# Tuning a nanobody against YjbL

The target is the UPF0738 protein YjbL from Bacillus subtilis.

Target sequence: MQNRIEILNATLSDDQLRLACQTEGNEAERKPSGQMLVDSDHFAFVYILELADSFEYVIIKEHVWPELKQAHAQKIPVVLEAGDQTIELAGLHEELEYLLENIKDNANYGEEMEEKVKRVFL

Starting nanobody, numbered sequentially along the chain: EVQLVESGGGLVQPGGSLRLSCAASGFTISDYDMYWVRQAPGKGLEWVSEIRALRNIKKYPQSVRGRFTISRDNAKNTLYLQMNSLRPEDTAVYYCAKAGDSFSLESWLRGSAVRGQGTLVTVSS

Predicted complex (target, then binder):
């Protein structure tokens, strides 16, 4: 299978932003890496999860960004529900802050990605 | 045109050290987030290190933290990976990559960041 975790929807409460995904739960222990990347081809932020001998990539596309912005403004923890596991995406707000700063100040990720990010987050 | 050329791989015993180099041309290396990734036999590509354009922040996954150090020499337009305390699990082809342009996840390991030919590191007794 692919190492991708697609986010279907996000539910924001006072305590957490819960990201729901289609990926089946499995018994692999997932650890948050504290690292995010930008996918400018598919206009997504990608949070990396570490497994024992591989990675998984949590794909946070545009439809989630309004809720992510709200959670980021108040530093509300973001959690992933993957099957039976609930995993806090530790370090996500620090990573997002860096990526927003990086995109704002230069065009590392292309004009279209920059425009979409600015429209929602800046 | 953007080019990245990796070098410095070789055969080394467990506990040994190697320094990998990535010579960049066609762009200024300090303007971009830069990465090292690796591919072990029969496995997918793994992120190994990142050095960030803003403030030179360096990041590592748990598996290499404390053993590997990413750096760059802007005057030589060259990225480095110092690998210490090498283990058999570190055996892989190592590639450097540039953040930027277009990037998809299946091809982030091959796509929007330019990838060189790689350099083989073998850790074996």
């Amino acid at each position: 299978m692919q190492n991708r975790i697609e986010i279907l929807n996000a539910t924001l409460s006072d305590d957490q932003l819960r990201l729901a995904c289609q990926t089946e739960g499995n018994e692999a222990e997932r650890k948050p890496s504290g690292q995010m990347l930008v996918d400018s081809d598919h206009f997504a932020f990608v949070y990396i999860l570490e497994l024992a001998d591989s990675f998984e990539y949590v794909i946070i596309k545009e439809h989630v960004w309004p809720e992510l912005k709200q959670a980021h403004a108040q530093k509300i923890p973001v959690v992933l529900e993957a099957g039976d596991q609930t995993i806090e995406l530790a370090g996500l707000h620090e990573e997002l802050e860096y990526l927003l700063e990086n995109i704002k100040d230069n065009a590392n990720y292309g004009e279209e990605m920059e425009e979409k990010v600015k429209r929602v987050f800046l | 045109e953007v080019q990245l050329v990796e070098s410095g791989g070789g055969l080394v015993q467990p506990g040994g050290s190697l320094r990998l180099s990535c010579a960049a041309s066609g762009f200024t290396i300090s303007d971009y987030d830069m990465y090292w990734v690796r591919q072990a036999p029969g496995k997918g590509l793994e992120w190994v290190s990142e050095i960030r354009a803003l403030r030179n922040i360096k990041k590592y996954p748990q598996s290499v933290r404390g053993r590997f150090t990413i750096s760059r020499d802007n005057a030589k337009n060259t990225l480095y990976l110092q690998m210490n305390s090498l283990r058999p699990e570190d055996t892989a082809v190592y590639y450097c990559a540039k953040a930027g342009d277009s990037f998809s996840l299946e091809s982030w390991l091959r796509g929007s960041a330019v990838r060189g030919q790689g350099t083989l590191v073998t850790v074996s007794s």

Every structure here is modelled, and every effect on binding is predicted from those models rather than measured.

## 1. p.Tyr35Leu and p.Arg52Val

Combining p.Tyr35Leu in CDR1 with p.Arg52Val in CDR2 ranks worse than the starting nanobody, which remains the incumbent, or best design so far. Binder Tyr35 rests against target Leu37, while binder Arg52 forms a salt bridge with target Glu95 and lies against target Tyr98. The variant cannot be placed reliably. Shorter, purely hydrophobic side chains probably fail to replace these contacts, though either mutation could be responsible.

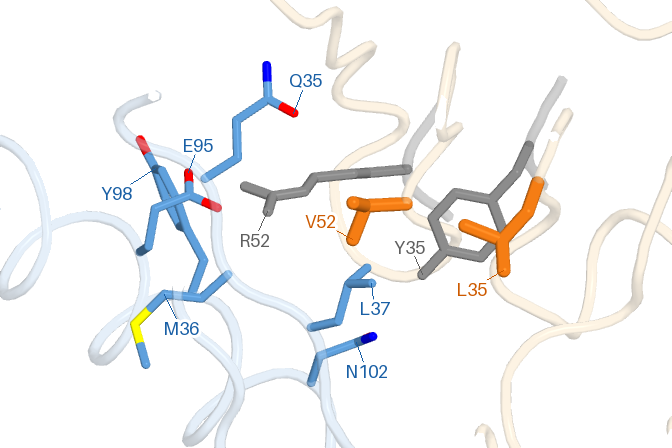
Mutations p.Tyr35Leu and p.Arg52Val, with old side chains in gray, new ones in orange and target residues, including Leu37, Glu95 and Tyr98, in blue. Throughout, dashed lines are the polar contacts of just the one model drawn; the text follows the consensus of the predictions, so the two can differ.

## 2. p.Ala53Asn and p.Leu105Tyr

With p.Ala53Asn in CDR2 and p.Leu105Tyr in CDR3, predicted affinity falls. Binder Ala53 only grazes target Tyr98, but binder Leu105 nestles against target Tyr57 and Ile59, its backbone hydrogen-bonded to target Asp39. Tyrosine may be too bulky for that spot, although the variant's uncertain placement and the accompanying mutation leave the cause open.

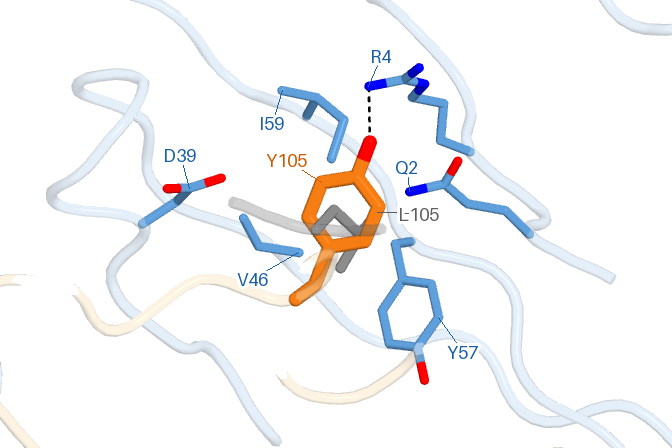
Mutation p.Leu105Tyr near target Asp39, Val46, Tyr57 and Ile59.

## 3. p.Arg52Tyr and p.Asp101Ser

The variant carrying p.Arg52Tyr in CDR2 and p.Asp101Ser in CDR3 ranks worse and finds no convincing binding position. Binder Asp101 has only marginal contact with target Asn108. As in variant 1, removing arginine removes the positive partner of target Glu95, a plausible cost that neither variant isolates.

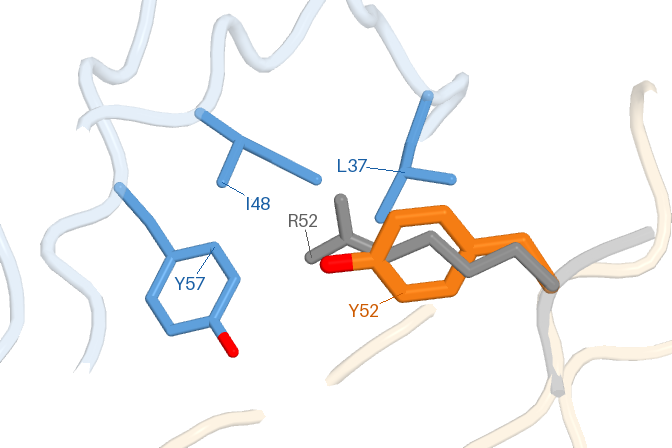
Mutation p.Arg52Tyr, with the old binder overlaid on the new pose, near target Leu37, Ile48 and Tyr57.

## 4. p.Ser104His

On its own, p.Ser104His in CDR3 lowers predicted affinity. The serine sits at the fringe of target Asp39, Asp41 and His42, and with histidine the modelled complex becomes uncertain. A ring may be hard to accommodate so close to this stretch of the target.

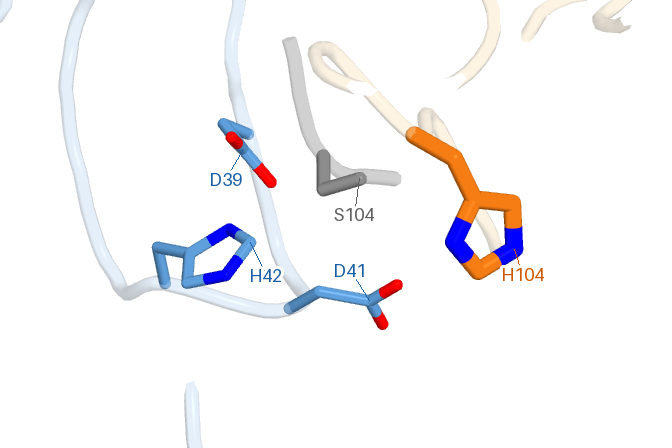
Mutation p.Ser104His beside target Asp39, Asp41 and His42.

## 5. p.Gly100Leu

The CDR3 mutation p.Gly100Leu ranks worse than the incumbent. Binder Gly100 hydrogen-bonds to target Ser40 through its backbone, and the leucine variant has no dependable placement. Glycine allows tight approaches and unusual backbone angles, either of which this loop may need.

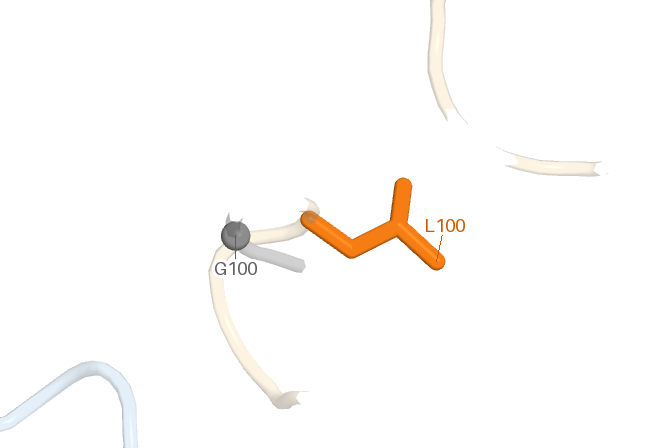
Mutation p.Gly100Leu, with the old binder overlaid on the new pose and no target residue near enough to draw.

## 6. p.Asp33Leu and p.Phe103Arg

When p.Asp33Leu in CDR1 joins p.Phe103Arg in CDR3, predicted affinity falls. Binder Asp33 hydrogen-bonds to target Tyr98 and Tyr109, which a leucine side chain cannot do. Binder Phe103 lies against target Asp39, where arginine might offer a salt bridge, but no trustworthy complex emerges. The starting nanobody stays the incumbent.

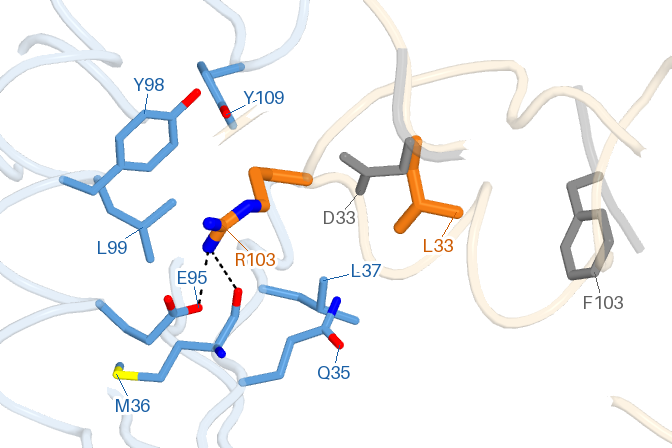
Mutations p.Asp33Leu and p.Phe103Arg, with the old binder overlaid on the new pose, near target Leu37, Glu95, Tyr98 and Tyr109.

## 7. p.Asp31Asn and p.Glu50Ser

Together, p.Asp31Asn in CDR1 and p.Glu50Ser in CDR2 rank far better, and both enter the new incumbent. Where binder Asp31 skimmed target Asn108, Asn31 makes a backbone hydrogen bond to it. Binder Ser50 hydrogen-bonds to target Gln35, as the glutamate did.

Nearby, binder Tyr32 settles against target Asn108, binder Trp47 meets target Ser33, and binder Arg52 bonds to the backbone of target Met36. The salt bridge from binder Lys43 to target Asp53 is lost. Shedding negative charge and some bulk may allow a closer fit to this acidic target.

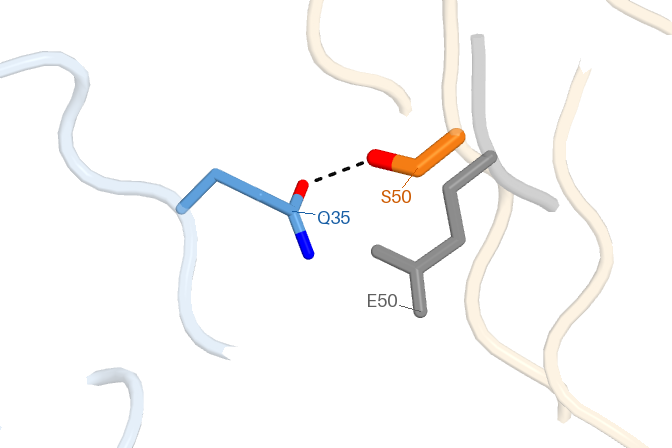
Mutation p.Glu50Ser beside target Gln35.

## 8. p.Ser104Lys

With p.Ser104Lys in CDR3, predicted affinity falls sharply. Lysine keeps serine's contact with target Asp41 and adds a salt bridge to it. Despite further gains in CDR3, however, CDR1 loosens: binder Asn31 loses its bond to target Asn108, and binder Asp33 loses packing with target Tyr98 and its bond to target Tyr109. Taken with the histidine result, this suggests that a large residue here disturbs the wider fit, even when its charge is complementary.

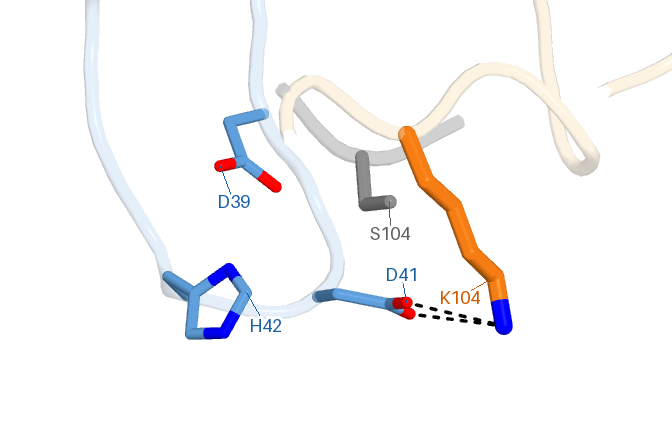
Mutation p.Ser104Lys beside target Asp39, Asp41 and His42.

## 9. p.Glu106Gln and p.Leu109Ser

The CDR3 pair p.Glu106Gln and p.Leu109Ser ranks far worse, with no reliable docking. Binder Glu106 sits near the like charge of target Asp39, but also makes a salt bridge to target Arg4 and a hydrogen bond to target His42. Binder Leu109 leans on target Arg4 and Tyr57. Losing charge pairing and hydrophobic bulk together may outweigh any relief from repulsion.

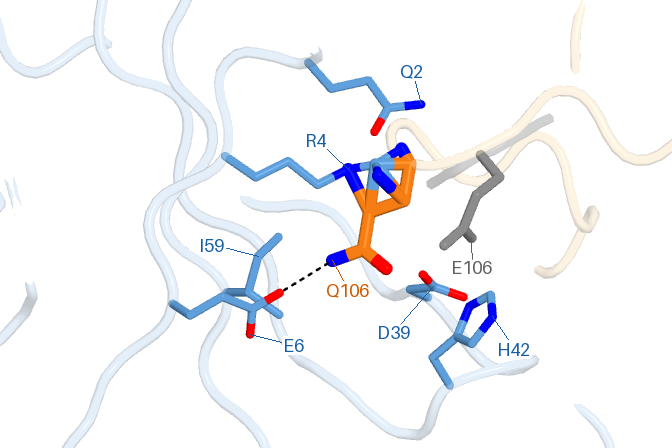
Mutation p.Glu106Gln near target Arg4, Asp39 and His42.

## 10. p.Ser50Glu

The CDR2 reversion p.Ser50Glu sends predicted affinity far down. Serine hydrogen-bonds to target Gln35, whereas the revertant cannot be placed with confidence. This isolates binder Ser50 as important, at least alongside Asn31. Glutamate also reached target Gln35 in the starting design, so size or charge is a likelier explanation than the bond itself.

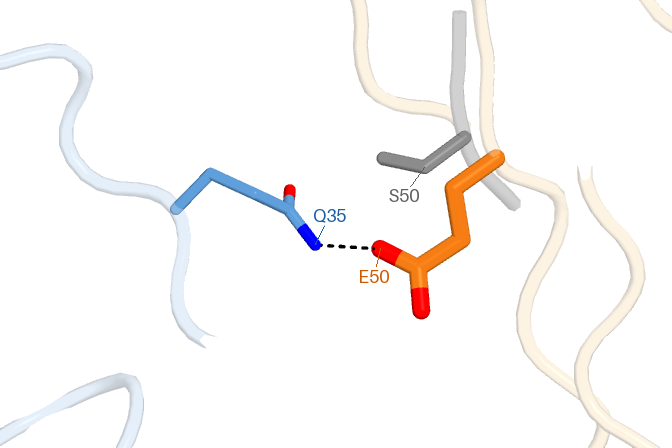
Mutation p.Ser50Glu beside target Gln35.

## 11. p.Lys59Ile

Introducing p.Lys59Ile in CDR2 makes the design rank far worse and leaves its binding position unresolved. Binder Lys59 forms a salt bridge with target Glu95, and both touches target Gly34 and hydrogen-bonds to its backbone. Isoleucine lacks the reach and charged tip that this site appears to reward.

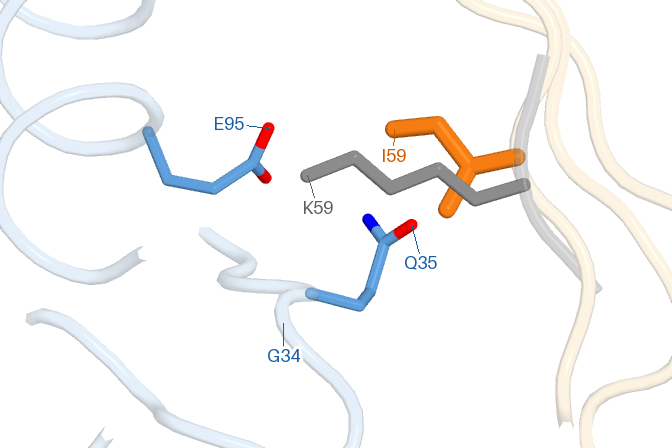
Mutation p.Lys59Ile near target Gly34, Gln35 and Glu95.

## 12. p.Phe103Tyr and p.Leu109Gln

Pairing p.Phe103Tyr with p.Leu109Gln in CDR3 brings a large fall in predicted affinity and an uncertain complex. In the incumbent, Phe103 covers target Leu37 and Val38 while its backbone pairs with that of target Ser40 and Asp41. Binder Leu109 contacts target Arg4 and Tyr57. Both mutations add polarity where nonpolar packing seems useful, and their effects cannot be separated.

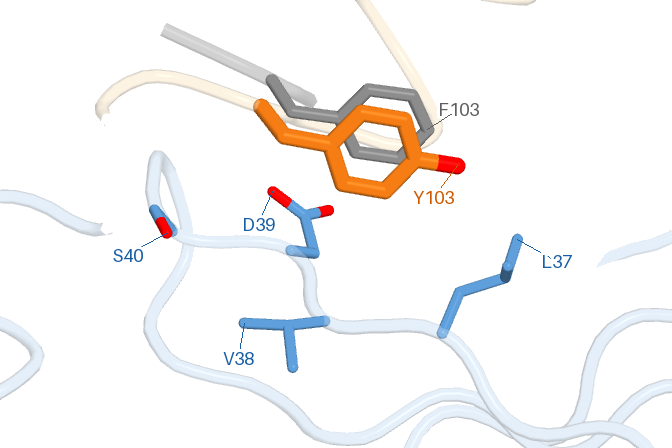
Mutation p.Phe103Tyr alongside target Leu37, Val38, Asp39 and Ser40.

## 13. p.Ser102Gly and p.Arg110Glu

With p.Ser102Gly and p.Arg110Glu in CDR3, predicted affinity rises, and both are carried forward. Binder residue 102 only brushes target Asp41 before and after, and binder residue 110 has no lasting contact in either form.

Binder Asp101 gains contact with target Gly110 but approaches the like charge of target Asp41. Some backbone bonding to target Ser40 disappears, as does the salt bridge from binder Glu106 to target Arg4. Glycine might ease loop strain, but the contacts do not explain the gain.

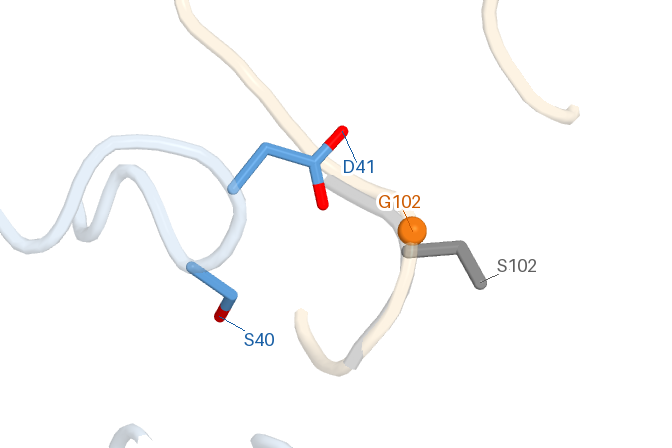
Mutation p.Ser102Gly beside target Ser40 and Asp41.

## 14. p.Arg55Gly

The CDR2 variant p.Arg55Gly ranks slightly better and becomes the incumbent. Arginine's salt bridge with target Glu101 goes, and glycine puts no stable contact in its place. Binder Leu54 also leaves target Glu101, and hydrogen bonds to target Tyr109 and Met36 vanish. These losses cannot account for the small gain, but the salt bridge appears dispensable.

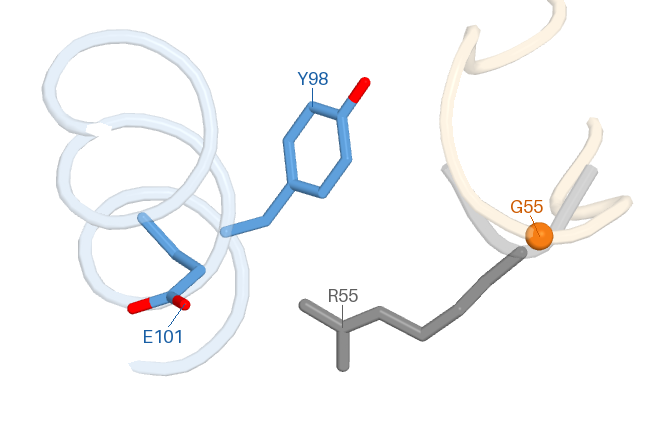
Mutation p.Arg55Gly near target Tyr98 and Glu101.

## 15. p.Ile57Thr

After p.Ile57Thr in CDR2, predicted affinity is essentially unchanged, so the incumbent stays. Neither side chain engages the target consistently, which may explain the tolerance. Among the shifts elsewhere, binder Arg65 gains a salt bridge with target Glu50, while binder Gly100 loses its bond to target Ser40.

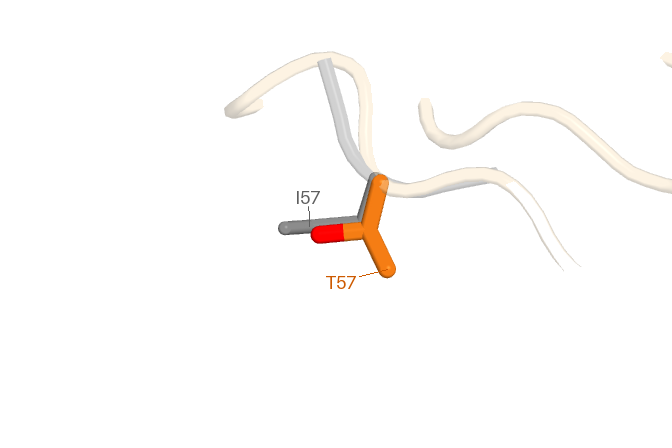
Mutation p.Ile57Thr, with no target residue near enough to draw.

## 16. p.Ala53Ser and p.Ile57Thr

The CDR2 combination of p.Ala53Ser and p.Ile57Thr ranks about level with the incumbent and is not kept. Binder Ser53 retains alanine's backbone bond to target Tyr98 and adds hydrogen bonds to target Tyr98 and Asn102. Meanwhile, binder Trp47 loses target Ser33 and binder Trp108 loses target Tyr57, possibly cancelling any benefit.

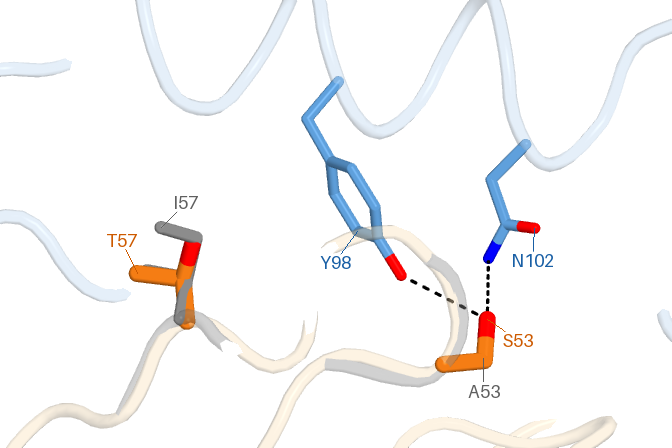
Mutations p.Ala53Ser and p.Ile57Thr, with target Tyr98 and Asn102.

## 17. p.Asn31His

In CDR1, p.Asn31His leaves predicted affinity about the same, and asparagine is retained. Both residues reach target Asn108 through their backbone, so the side chain may matter little in this swap. Binder Tyr32 loses its hydrogen bond to that residue, while other contacts return, including the salt bridge between binder Glu106 and target Arg4.

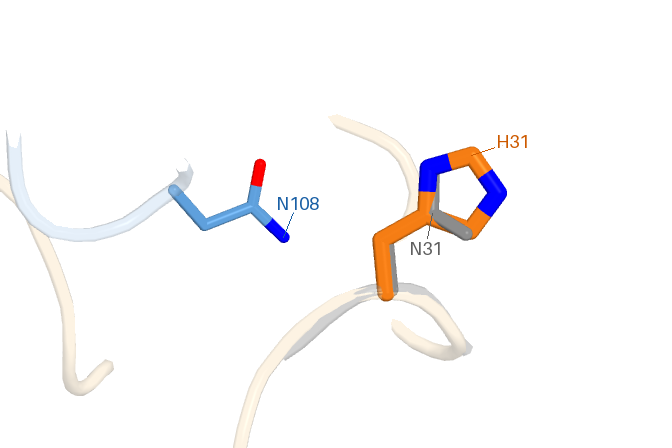
Mutation p.Asn31His beside target Asn108.

## 18. p.Ser112Thr and p.Ala113Gly

The variant with p.Ser112Thr and p.Ala113Gly in CDR3 ranks slightly worse. Neither position holds on to the target before or after. Some polar contacts appear elsewhere, but binder Phe103 loses its backbone pairing with target Asp41. An indirect change in loop shape is possible, though the contacts give no clear answer.

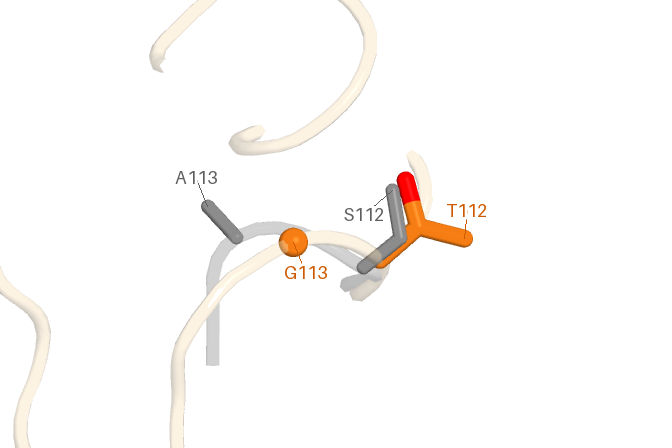
Mutations p.Ser112Thr and p.Ala113Gly, with no target residue near enough to draw.

## 19. p.Ala53Ser and p.Ala99Gly

With p.Ala53Ser in CDR2 and p.Ala99Gly in CDR3, predicted affinity falls. Serine again adds bonds to target Tyr98 and Asn102, while glycine gives up a faint contact with target Tyr109. Binder Gly100 loses its bond to target Ser40, and binder Phe103 slips off target Val38. Since Ser53 was tolerated in variant 16, a looser CDR3 is a plausible but unproven cause.

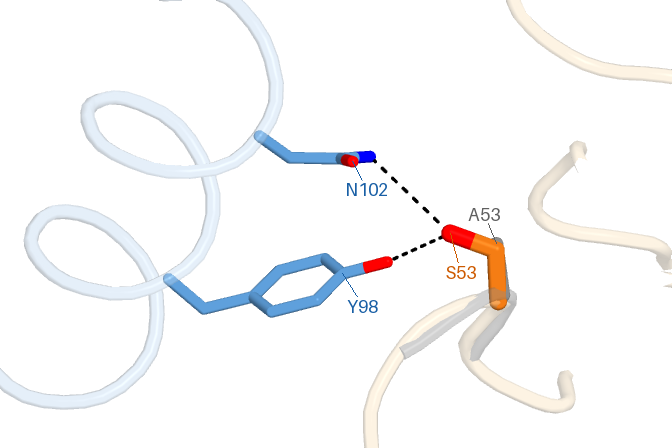
Mutation p.Ala53Ser beside target Tyr98 and Asn102.

## What YjbL wants from a binder

The best design overall is variant 14, which carries p.Asp31Asn, p.Glu50Ser, p.Arg55Gly, p.Ser102Gly and p.Arg110Glu. It ranks far better than the start, and its interface is predicted with confidence.

Final sequence: EVQLVESGGGLVQPGGSLRLSCAASGFTISNYDMYWVRQAPGKGLEWVSSIRALGNIKKYPQSVRGRFTISRDNAKNTLYLQMNSLRPEDTAVYYCAKAGDGFSLESWLEGSAVRGQGTLVTVSS

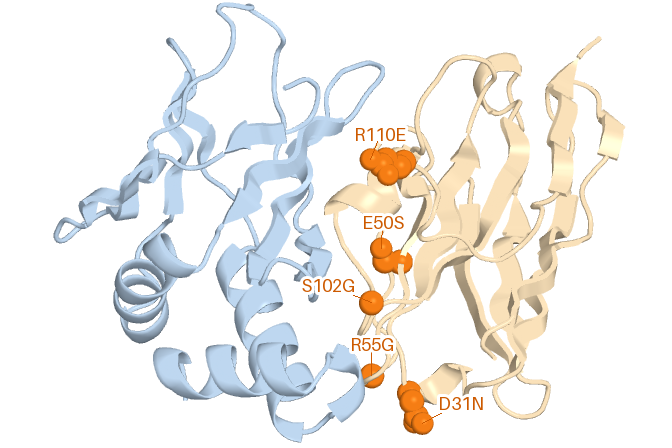
The final complex, with the target in pale blue, the binder in pale orange and side chains that differ from the start as orange spheres.

The predictions favor hydrophobic and aromatic side chains against the target's strands. Binder Tyr35, Phe103 and Trp108 gather around target Leu37, binder Leu105 and Leu109 meet target Tyr57, and framework Trp47 and Pro61 cover target Phe55.

Along the target's helices, they favor keeping polar partners: positive binder Arg52 and Lys59 for target Glu95, binder Asp33 for target Tyr98, and binder Tyr32 and the backbone of residue 31 for target Asn108. Of these side chains, Lys59 has the most direct support.

Small residues are favored at binder Ser50, facing target Gln35, and at binder Gly100 and Ser104, where CDR3 runs along target Asp39 to Asp41. The predictions argue against glutamate at binder position 50, bulk at 100 or 104, and hydrophobic replacement of Lys59. Less directly, paired mutations argue against removing Arg52 or making Leu109 polar. An added salt bridge or hydrogen bond does not ensure higher predicted affinity, especially when contacts elsewhere give way.